# Antibody variants against a halobacterial output domain

The antibody Fv studied here covers a largely helical surface of a halobacterial output domain-containing protein, together with part of a neighbouring strand. Acidic side chains lie there among aliphatic and aromatic ones.

Target sequence: MSDNDIVGEVIEAIAQSDNMDASEVDFILADYIDPVVLEKLENMDDGIWEFTFRVSDHQVRLTHGGTIFIDGMKYKACSGKQK

Starting antibody: VH: QVQLVQSGAEVKKPGSSVKVSCKASGGTISNDYIHWVRQAPGQGLEWMGGIVAPLDLIDYNQRFKGRVTITADESTSTAYMELSSLRSEDTAVYYCARLAVKDSDGEIRDYWGQGTLVTVSS VL: DIVMTQTPLSLSVTPGQPASISCRSSQSLFKKYLGNSLHWYLQKPGQSPQLLIYFVSNRYSGVPDRFSGSGSGTDFTLKISRVEAEDVGVYYCMQVVQSPYTFGQGTKLEIK

The two are predicted to dock like this:
């Protein structure tokens, strides 16, 4: 994972919620949501929006500011990203 | 169990438009990615585009850009596909679909509408 | 656009015999964390497409275990261990890796 890949960020957030490494998750994200949807959300230009979907036992909420919530808890998904 | 029920067959003249509806019965299309796929007589399947309703998050096959408009109405659980400037080559069966993804019960579900025949003839 | 190429385009099989359908993509369907996003559909005469195999090798609910899928990257295979009369129709592979989503040309299976 090189940069702020929304797919990787969601997986890392869920893993943190479960006190696991991203490499240890037992789900496949594509089973729950088409990754193209996440890519289009990541590239939305303007607006205030939120988008909610399930992955495994978790509810994931994405916001226009790049913040990810897992089961209502705020998580910071991207390490190393500046700005 | 969710079913996708499409509007009935249409006969259209070249240059006109058609709008096909796709209603989710027994459920909702909220947060579902609803796709449109067409099949000309005796031909294969061709993806046209899709929509995620709550944000009007739309993706179009560039092949149809400018002629296809995809919309949705969450309150009626209905998606729409409108194809304009019709040509005889647009004669096809048009399907809506919700492609393989897990439902809340953990089961993968894949649903297709029954198809809508659109015939374009002079 | 990812081009999906199926071979053969037509297949005539004696009942009880195996069948194999190949699907090749013009670029890898593998994505980190997602695996290979390839599905197989059967369209029986006069019907809408119905899912057989999702994500390369997983059988959809109600699909008999004589259907199996395999492959990775650019090469994928659907196998039917013992063809039955109800298997008649057109088989399509479909990539759902990137827009536009694309199908193979279809393989028409008939009973000899």
């Amino acid at each position: 994972m090189s940069d702020n890949d929304i797919v990787g960020e969601v997986i890392e957030a869920i893993a943190q919620s479960d006190n696991m490494d991203a490499s240890e998750v037992d789900f496949i994200l594509a089973d729950y949501i088409d990754p193209v949807v996440l890519e289009k959300l990541e590239n939305m230009d303007d607006g205030i929006w939120e988008f909610t979907f399930r992955v495994s036992d978790h509810q994931v909420r994405l916001t226009h500011g790049g913040t990810i919530f897992i089961d209502g808890m705020k998580y910071k998904a991207c390490s190393g990203k500046q700005k | 169990q969710v079913q996708l029920v499409q509007s009935g067959a249409e006969v259209k003249k070249p240059g006109s438009s058609v709008k096909v509806s796709c209603k989710a019965s027994g459920g909702t299309i909220s947060n579902d990615y609803i796709h449109w796929v067409r099949q000309a007589p005796g031909q294969g399947l061709e993806w046209m585009g899709g929509i995620v309703a709550p944000l009007d998050l739309i993706d179009y096959n560039q092949r149809f850009k400018g002629r296809v408009t995809i919309t949705a109405d969450e309150s009626t659980s209905t998606a729409y596909m409108e194809l304009s400037s019709l040509r005889s080559e647009d004669t096809a069966v048009y399907y809506c679909a919700r492609l393989a993804v897990k439902d809340s019960d953990g089961e993968i579900r894949d649903y297709w509408g029954q198809g809508t025949l659109v015939t374009v003839s002079s | 656009d990812i081009v999906m190429t199926q071979t053969p385009l037509s297949l005539s099989v004696t009942p009880g015999q195996p069948a194999s359908i190949s699907c090749r993509s013009s670029q890898s369907l593998f994505k980190k964390y997602l695996g290979n996003s390839l599905h197989w559909y059967l369209q029986k005469p006069g019907q809408s497409p119905q899912l057989l195999i999702y994500f390369v090798s997983n059988r959809y609910s109600g699909v008999p275990d004589r259907f199996s899928g395999s492959g990775s990257g650019t090469d994928f295979t659907l196998k039917i261990s013992r063809v039955e009369a109800e298997d008649v129709g057109v088989y399509y592979c479909m990539q759902v890796v990137q827009s536009p989503y694309t199908f193979g040309q279809g393989t028409k299976l008939e009973i000899k």

All structures and effects on binding come from computer modelling, not from measurement. Antibody residues are marked HC (heavy chain) or LC (light chain), unmarked residues are the target's, and numbering is sequential along each chain. Each variant is built on and compared with the reference, the best design so far, initially the starting antibody.

## 1. HC Ser104

In CDR-H3, HC Ser104 just grazes Arg54. What does asparagine do in its place?

Prediction: The modelled interface holds steady, and the reference stays. Asparagine finds no lasting partner, suggesting a peripheral position. Elsewhere, LC Tyr101 stops packing against Asp34.

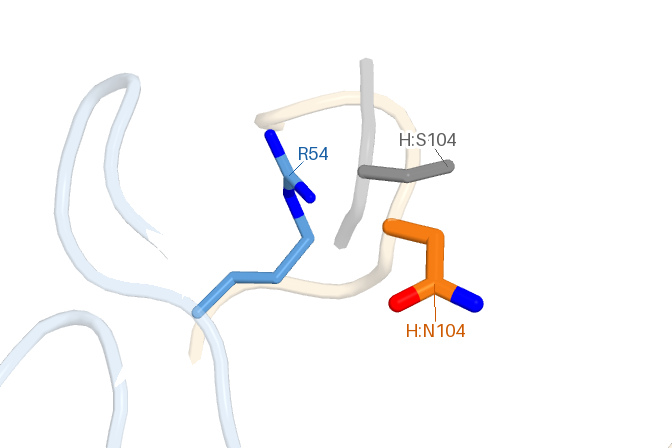
Asparagine (orange) in place of HC Ser104 (gray), with the target's Arg54 (blue). Dashes in these pictures mark polar contacts in a single prediction; the description keeps to bonds found in a majority of the models.

## 2. HC Val52

HC Val52 in CDR-H2 rests against Val37 and Phe51. How does isoleucine fare there?

Prediction: The modelled interface deteriorates. The new contacts are uncertain, but since both side chains are hydrophobic and branched, the extra carbon may simply lack room.

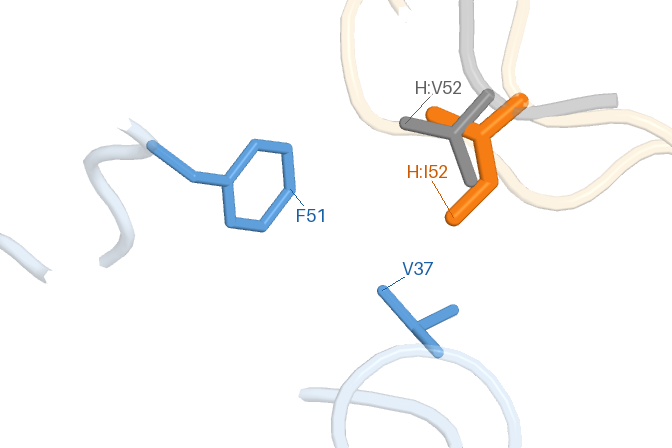
Isoleucine in place of HC Val52, with Val37 and Phe51.

## 3. HC Ser104

What follows from glycine in place of HC Ser104, which brushes Arg54?

Prediction: Expected binding is about the same, so serine stays. The variant's structure is uncertain, but the serine hydroxyl seems to contribute little.

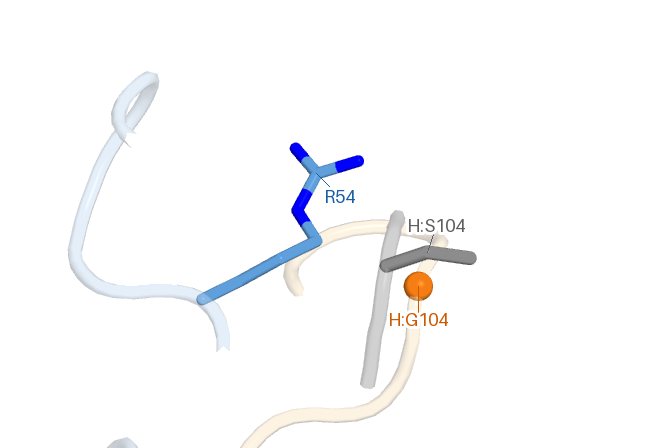
Glycine in place of HC Ser104, with Arg54.

## 4. HC Asp59 and LC Tyr101

HC Asp59 (CDR-H2) forms a salt bridge with Lys40, while LC Tyr101 (CDR-L3) touches Asp34 and Val36 and hydrogen-bonds to the former. What if glycine and phenylalanine, respectively, take their places?

Prediction: This variant is predicted to bind more weakly. No reliable structure emerges. The substitutions remove a carboxylate and a hydroxyl, and either loss could contribute.

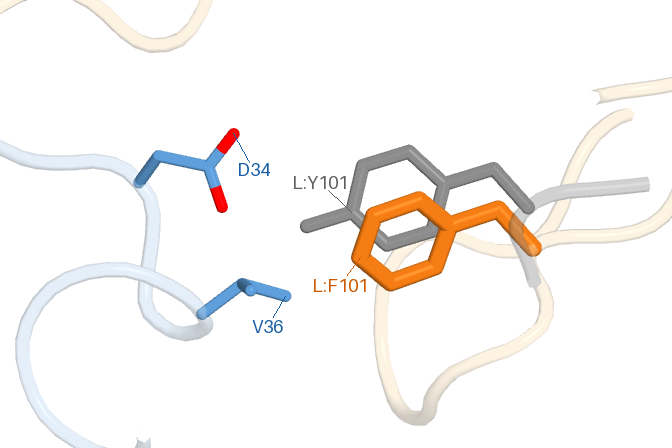
Phenylalanine in place of LC Tyr101, with Asp34 and Val36.

## 5. HC Asn31

HC Asn31 in CDR-H1 lies against Phe51 and hydrogen-bonds to the Thr52 backbone. What does aspartate do in its place?

Prediction: Modelled binding weakens, and the arrangement is unresolved. Aspartate has a similar shape but cannot donate a side-chain hydrogen bond, and its charge may sit poorly beside an aromatic ring.

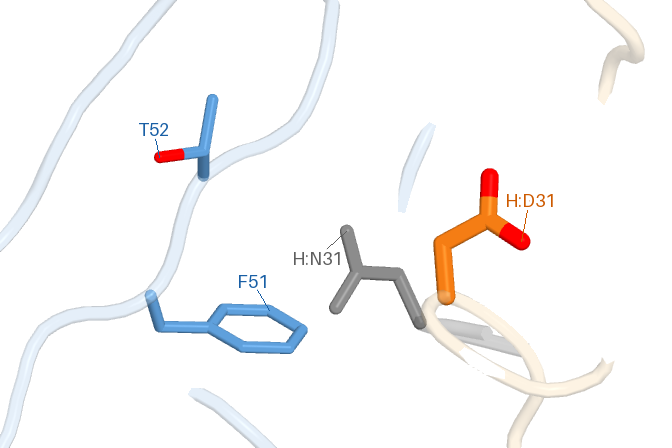
Aspartate in place of HC Asn31, with Phe51 and Thr52.

## 6. HC Leu57

From CDR-H2, HC Leu57 contacts Val37, Lys40, Leu41 and Met44. How does glutamate compare?

Prediction: With glutamate, the modelled interface deteriorates. Its placement is unclear, but burying a charge among mostly hydrophobic neighbours probably costs more than Lys40 could repay.

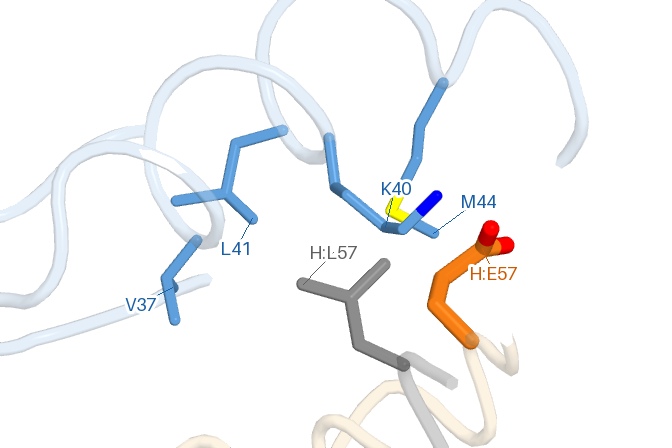
Glutamate in place of HC Leu57, with Val37, Lys40, Leu41 and Met44.

## 7. HC Tyr33

What happens with threonine in place of HC Tyr33, a CDR-H1 residue leaning on Asp34 and Val37?

Prediction: Computed binding hardly changes, and tyrosine is retained. Threonine only skims the same residues, so the ring appears dispensable.

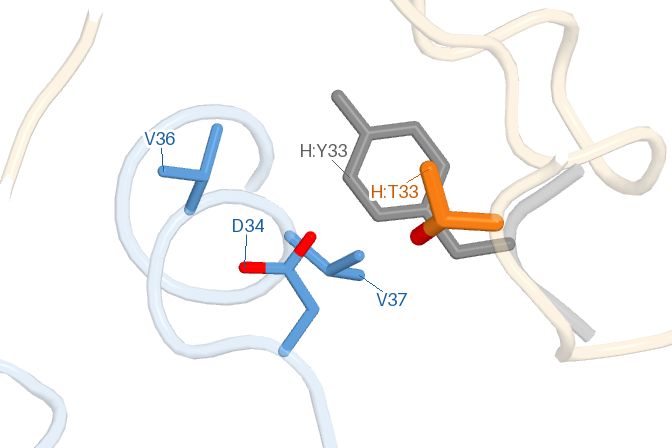
Threonine in place of HC Tyr33, with Asp34, Val36 and Val37.

## 8. HC Val101

HC Val101 in CDR-H3 touches Tyr32. What does lysine do in its place?

Prediction: The modelled interface improves, and this variant becomes the reference. Lysine runs along Ala30, Asp31, Tyr32, Ile33 and Asp34 and hydrogen-bonds to the Ala30 backbone, while LC Tyr101 loses its packing against Asp34. A long, positive side chain probably suits this acidic stretch.

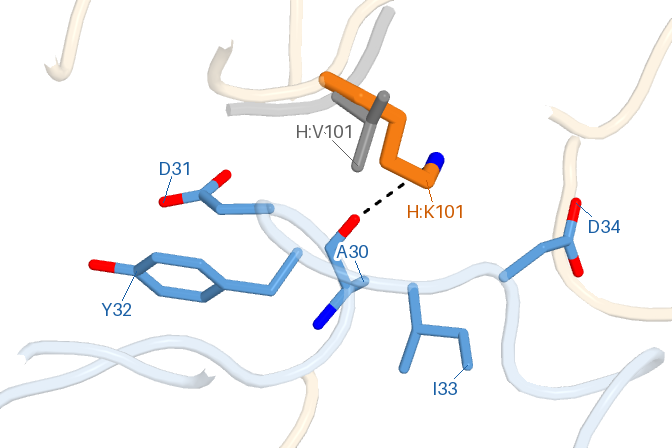
Lysine in place of HC Val101, with Ala30 through Asp34.

## 9. HC Leu55

In the reference, HC Leu55 of CDR-H2 sits against Trp49 and Phe51. How does tryptophan fare there?

Prediction: The variant is predicted to bind far more weakly. Its contacts cannot be read reliably, but the double ring is probably too bulky for the space.

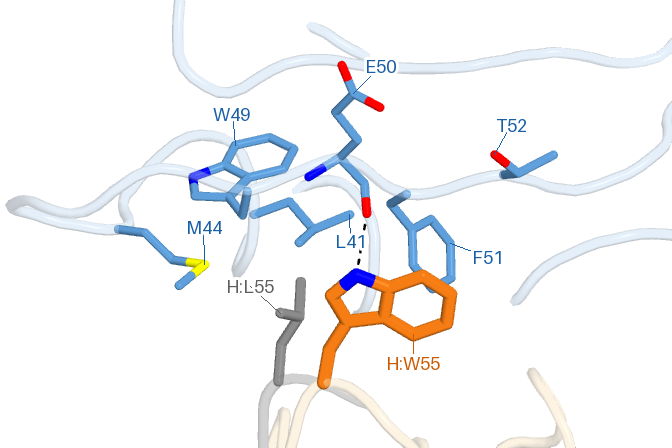
Tryptophan in place of HC Leu55, with Leu41, Met44 and Trp49 through Thr52.

## 10. HC Leu55

What about isoleucine in place of HC Leu55, against the same Trp49 and Phe51?

Prediction: Modelled binding stays level, so leucine remains. Isoleucine keeps Phe51 and trades Trp49 for Leu41, and HC Leu57 gains contact with Val37. HC Asn31 loses its packing with Phe51, HC Lys101 its packing with Asp31, and HC Ile58 its backbone hydrogen bond to Lys40. A hydrophobic side chain of leucine's size seems acceptable despite these shifts.

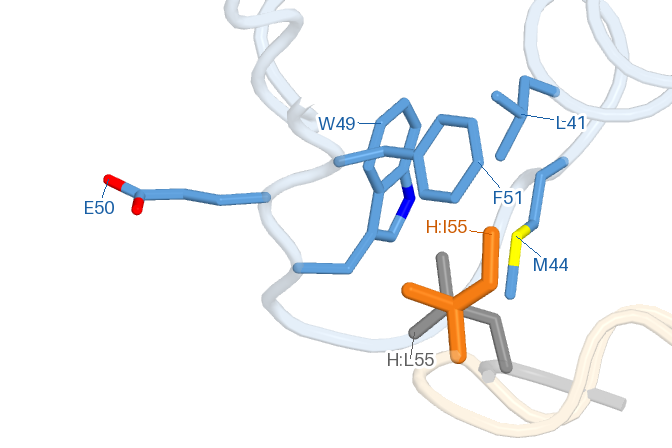
Isoleucine in place of HC Leu55, with Leu41, Met44 and Trp49 through Phe51.

## 11. HC Ser104

HC Ser104 scarcely reaches Arg54. What does methionine do in its place?

Prediction: No clear change appears in the modelled interface, and the reference stands. Methionine does lie against Arg54, but that contact apparently adds little.

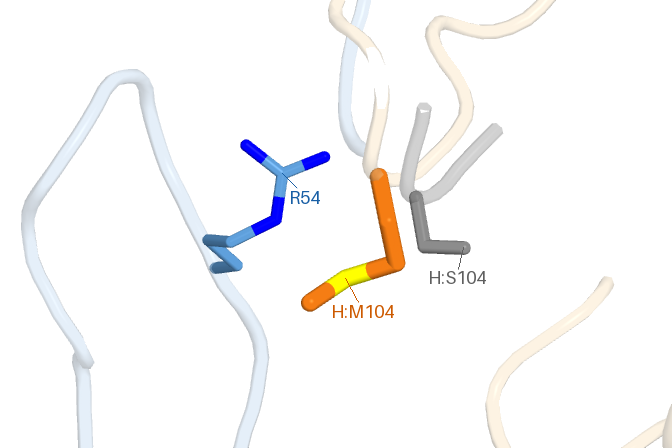
Methionine in place of HC Ser104, with Arg54.

## 12. HC Lys101

HC Lys101 spans Ala30 through Asp34 and hydrogen-bonds to the Ala30 backbone. What if tryptophan takes its place?

Prediction: The modelled interface deteriorates sharply, leaving no dependable structure. A rigid, uncharged ring probably cannot follow lysine's path along the acidic surface.

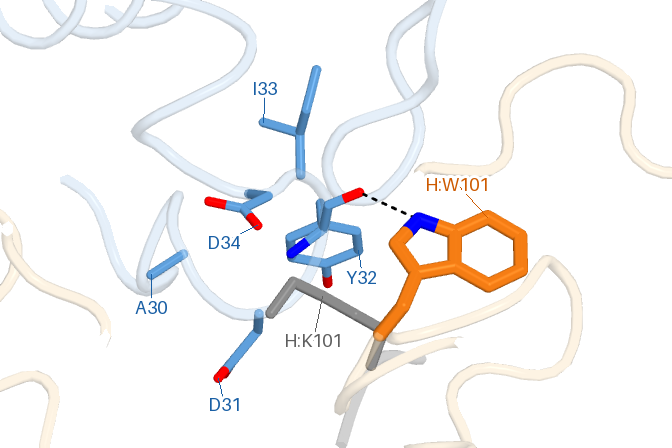
Tryptophan in place of HC Lys101, with Ala30 through Asp34.

## 13. LC Tyr101

LC Tyr101 now hydrogen-bonds to Asp34 and rests on Val36. How does glycine compare?

Prediction: Expected binding is much the same, and tyrosine stays. Glycine makes no stable target contact, while LC Leu34 picks up Leu29. The tyrosine thus seems nonessential, which hints, without proving, that losing HC Asp59 mattered more in variant 4.

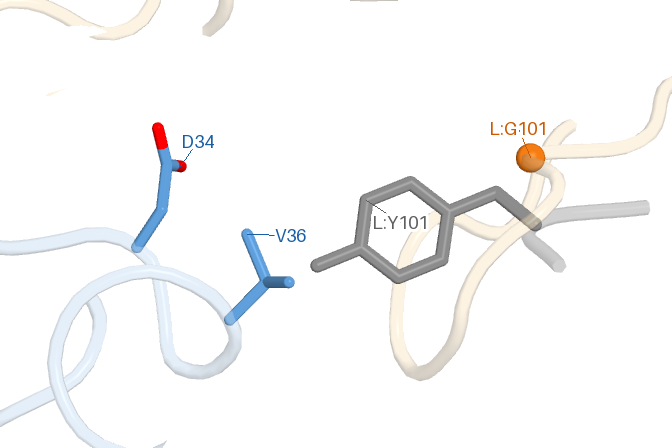
Glycine in place of LC Tyr101, with Asp34 and Val36.

## 14. HC Lys101 and LC Tyr101

What follows from leucine in place of HC Lys101, which lines Ala30 through Asp34, together with tryptophan in place of LC Tyr101, which meets Asp34 and Val36?

Prediction: Weaker binding is predicted. Leucine reaches only Asp31, Tyr32 and Ile33, tryptophan keeps Val36, and the hydrogen bonds to Ala30 and Asp34 disappear. Losing lysine's charge and reach is a plausible cause, though neither substitution is tested alone.

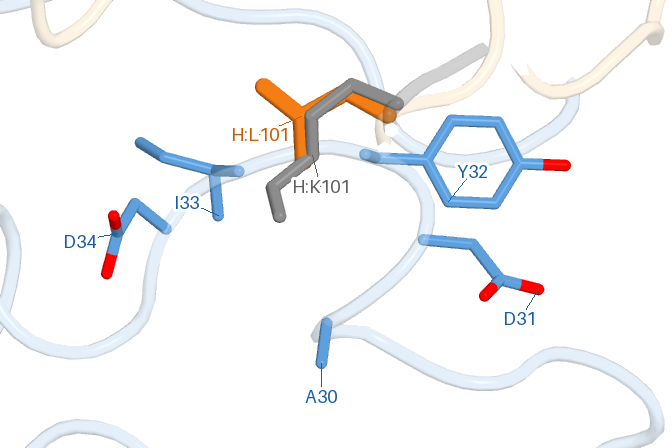
Leucine in place of HC Lys101, with Ala30 through Asp34.

## 15. HC Leu57

HC Leu57 currently nestles against Leu41 and Met44. What does aspartate do in its place?

Prediction: This variant is predicted to bind more weakly. Its geometry is uncertain, but the result echoes glutamate and suggests that this hydrophobic patch disfavors negative charge.

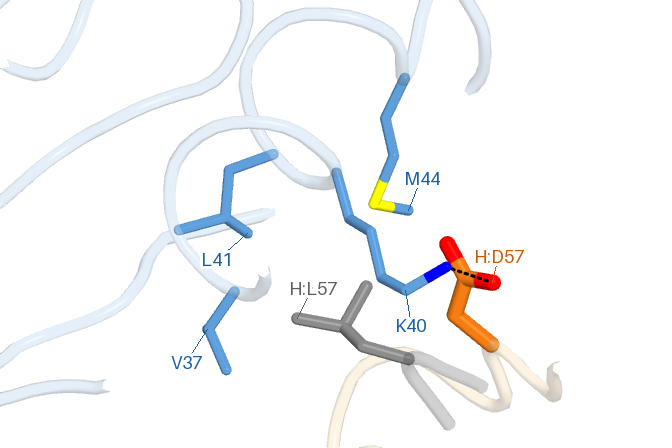
Aspartate in place of HC Leu57, with Val37, Lys40, Leu41 and Met44.

## 16. LC Ser37

LC Ser37 in CDR-L1 has no consistent contact with the target. How does leucine fare there?

Prediction: The modelled interface improves greatly, making this variant the reference. Leucine only brushes Ala30 and Pro35, LC Leu34 gains Leu29, and HC Lys101 stops packing against Ala30. These contacts do not explain so large an effect; leucine may help support the surrounding loop.

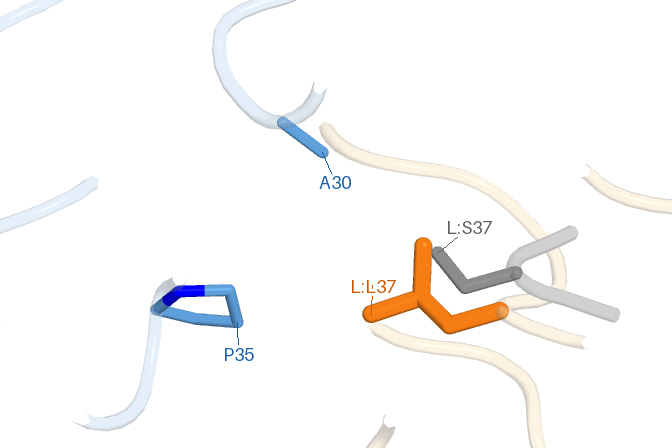
Leucine in place of LC Ser37, with Ala30 and Pro35.

## 17. HC Lys102 and LC Leu34

HC Lys102 (CDR-H3) lies against Asp31 and Tyr32, holding Asp31 by a salt bridge and a backbone-to-backbone hydrogen bond. LC Leu34 (CDR-L1) touches Val7, Leu29, Ala30 and Pro35. What if arginine and phenylalanine, respectively, take their places?

Prediction: The variant is predicted to bind more tightly and becomes the reference. Arginine keeps lysine's interactions and adds a backbone hydrogen bond to Arg54, while phenylalanine extends leucine's contacts to Ile33 and Asp34. HC Lys101 loses its Ala30 hydrogen bond and Asp34 packing, and LC Phe55 parts from Asp31. The new hydrogen bond, the broader packing or both could explain the gain.

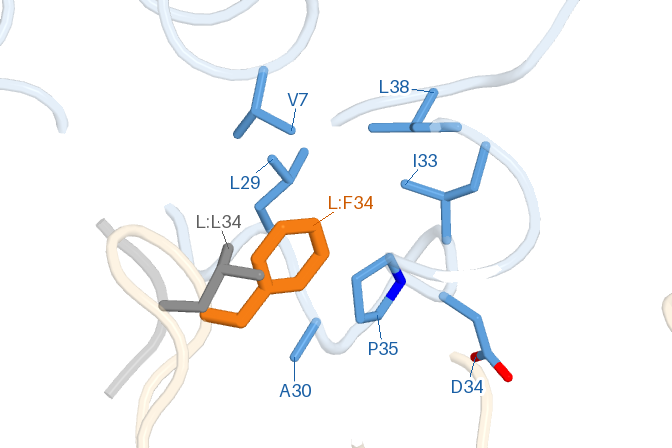
Phenylalanine in place of LC Leu34, with Val7, Leu29, Ala30, Ile33 through Pro35, and Leu38.

## The resulting design

Variant 17 is the best overall and is predicted to bind far more tightly than the starting antibody. It carries HC Lys101, HC Arg102, LC Phe34 and LC Leu37.

Final sequence: VH: QVQLVQSGAEVKKPGSSVKVSCKASGGTISNDYIHWVRQAPGQGLEWMGGIVAPLDLIDYNQRFKGRVTITADESTSTAYMELSSLRSEDTAVYYCARLAKRDSDGEIRDYWGQGTLVTVSS VL: DIVMTQTPLSLSVTPGQPASISCRSSQSLFKKYFGNLLHWYLQKPGQSPQLLIYFVSNRYSGVPDRFSGSGSGTDFTLKISRVEAEDVGVYYCMQVVQSPYTFGQGTKLEIK

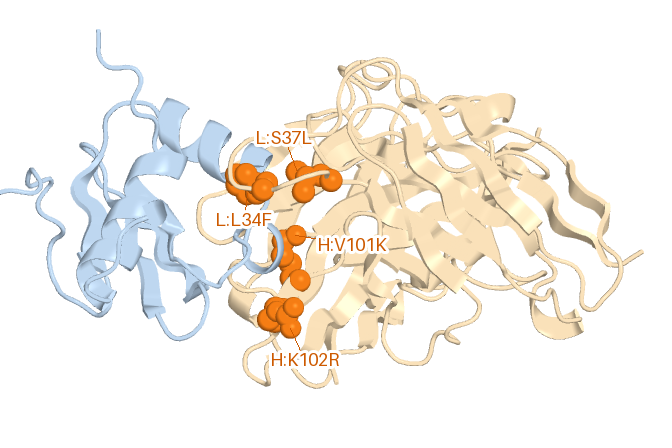
The final complex, with the target pale blue, the antibody pale orange and the substituted side chains as orange spheres.

## What this target wants

Along the acidic stretch, the predictions favor long, positive side chains: in the final model, HC Lys101 forms a salt bridge with Asp34, and HC Arg102 with Asp31. Near Pro35 they favor hydrophobic residues, most clearly LC Leu37, since LC Phe34 and HC Arg102 are supported only as a pair.

The patch around Val37, Leu41, Met44 and Phe51 appears to suit modest aliphatic side chains: valine at HC 52, leucine or isoleucine at HC 55, and leucine at HC 57. Beside the strand, neutral HC Asn31 is preferred. HC 33, HC 104 and LC 101 tolerate the single substitutions tried.

The predictions argue against tryptophan at HC 55 or HC 101, extra bulk at HC 52, negative charge at HC 31 or HC 57, and removing the polar groups of HC Asp59 and LC Tyr101 together.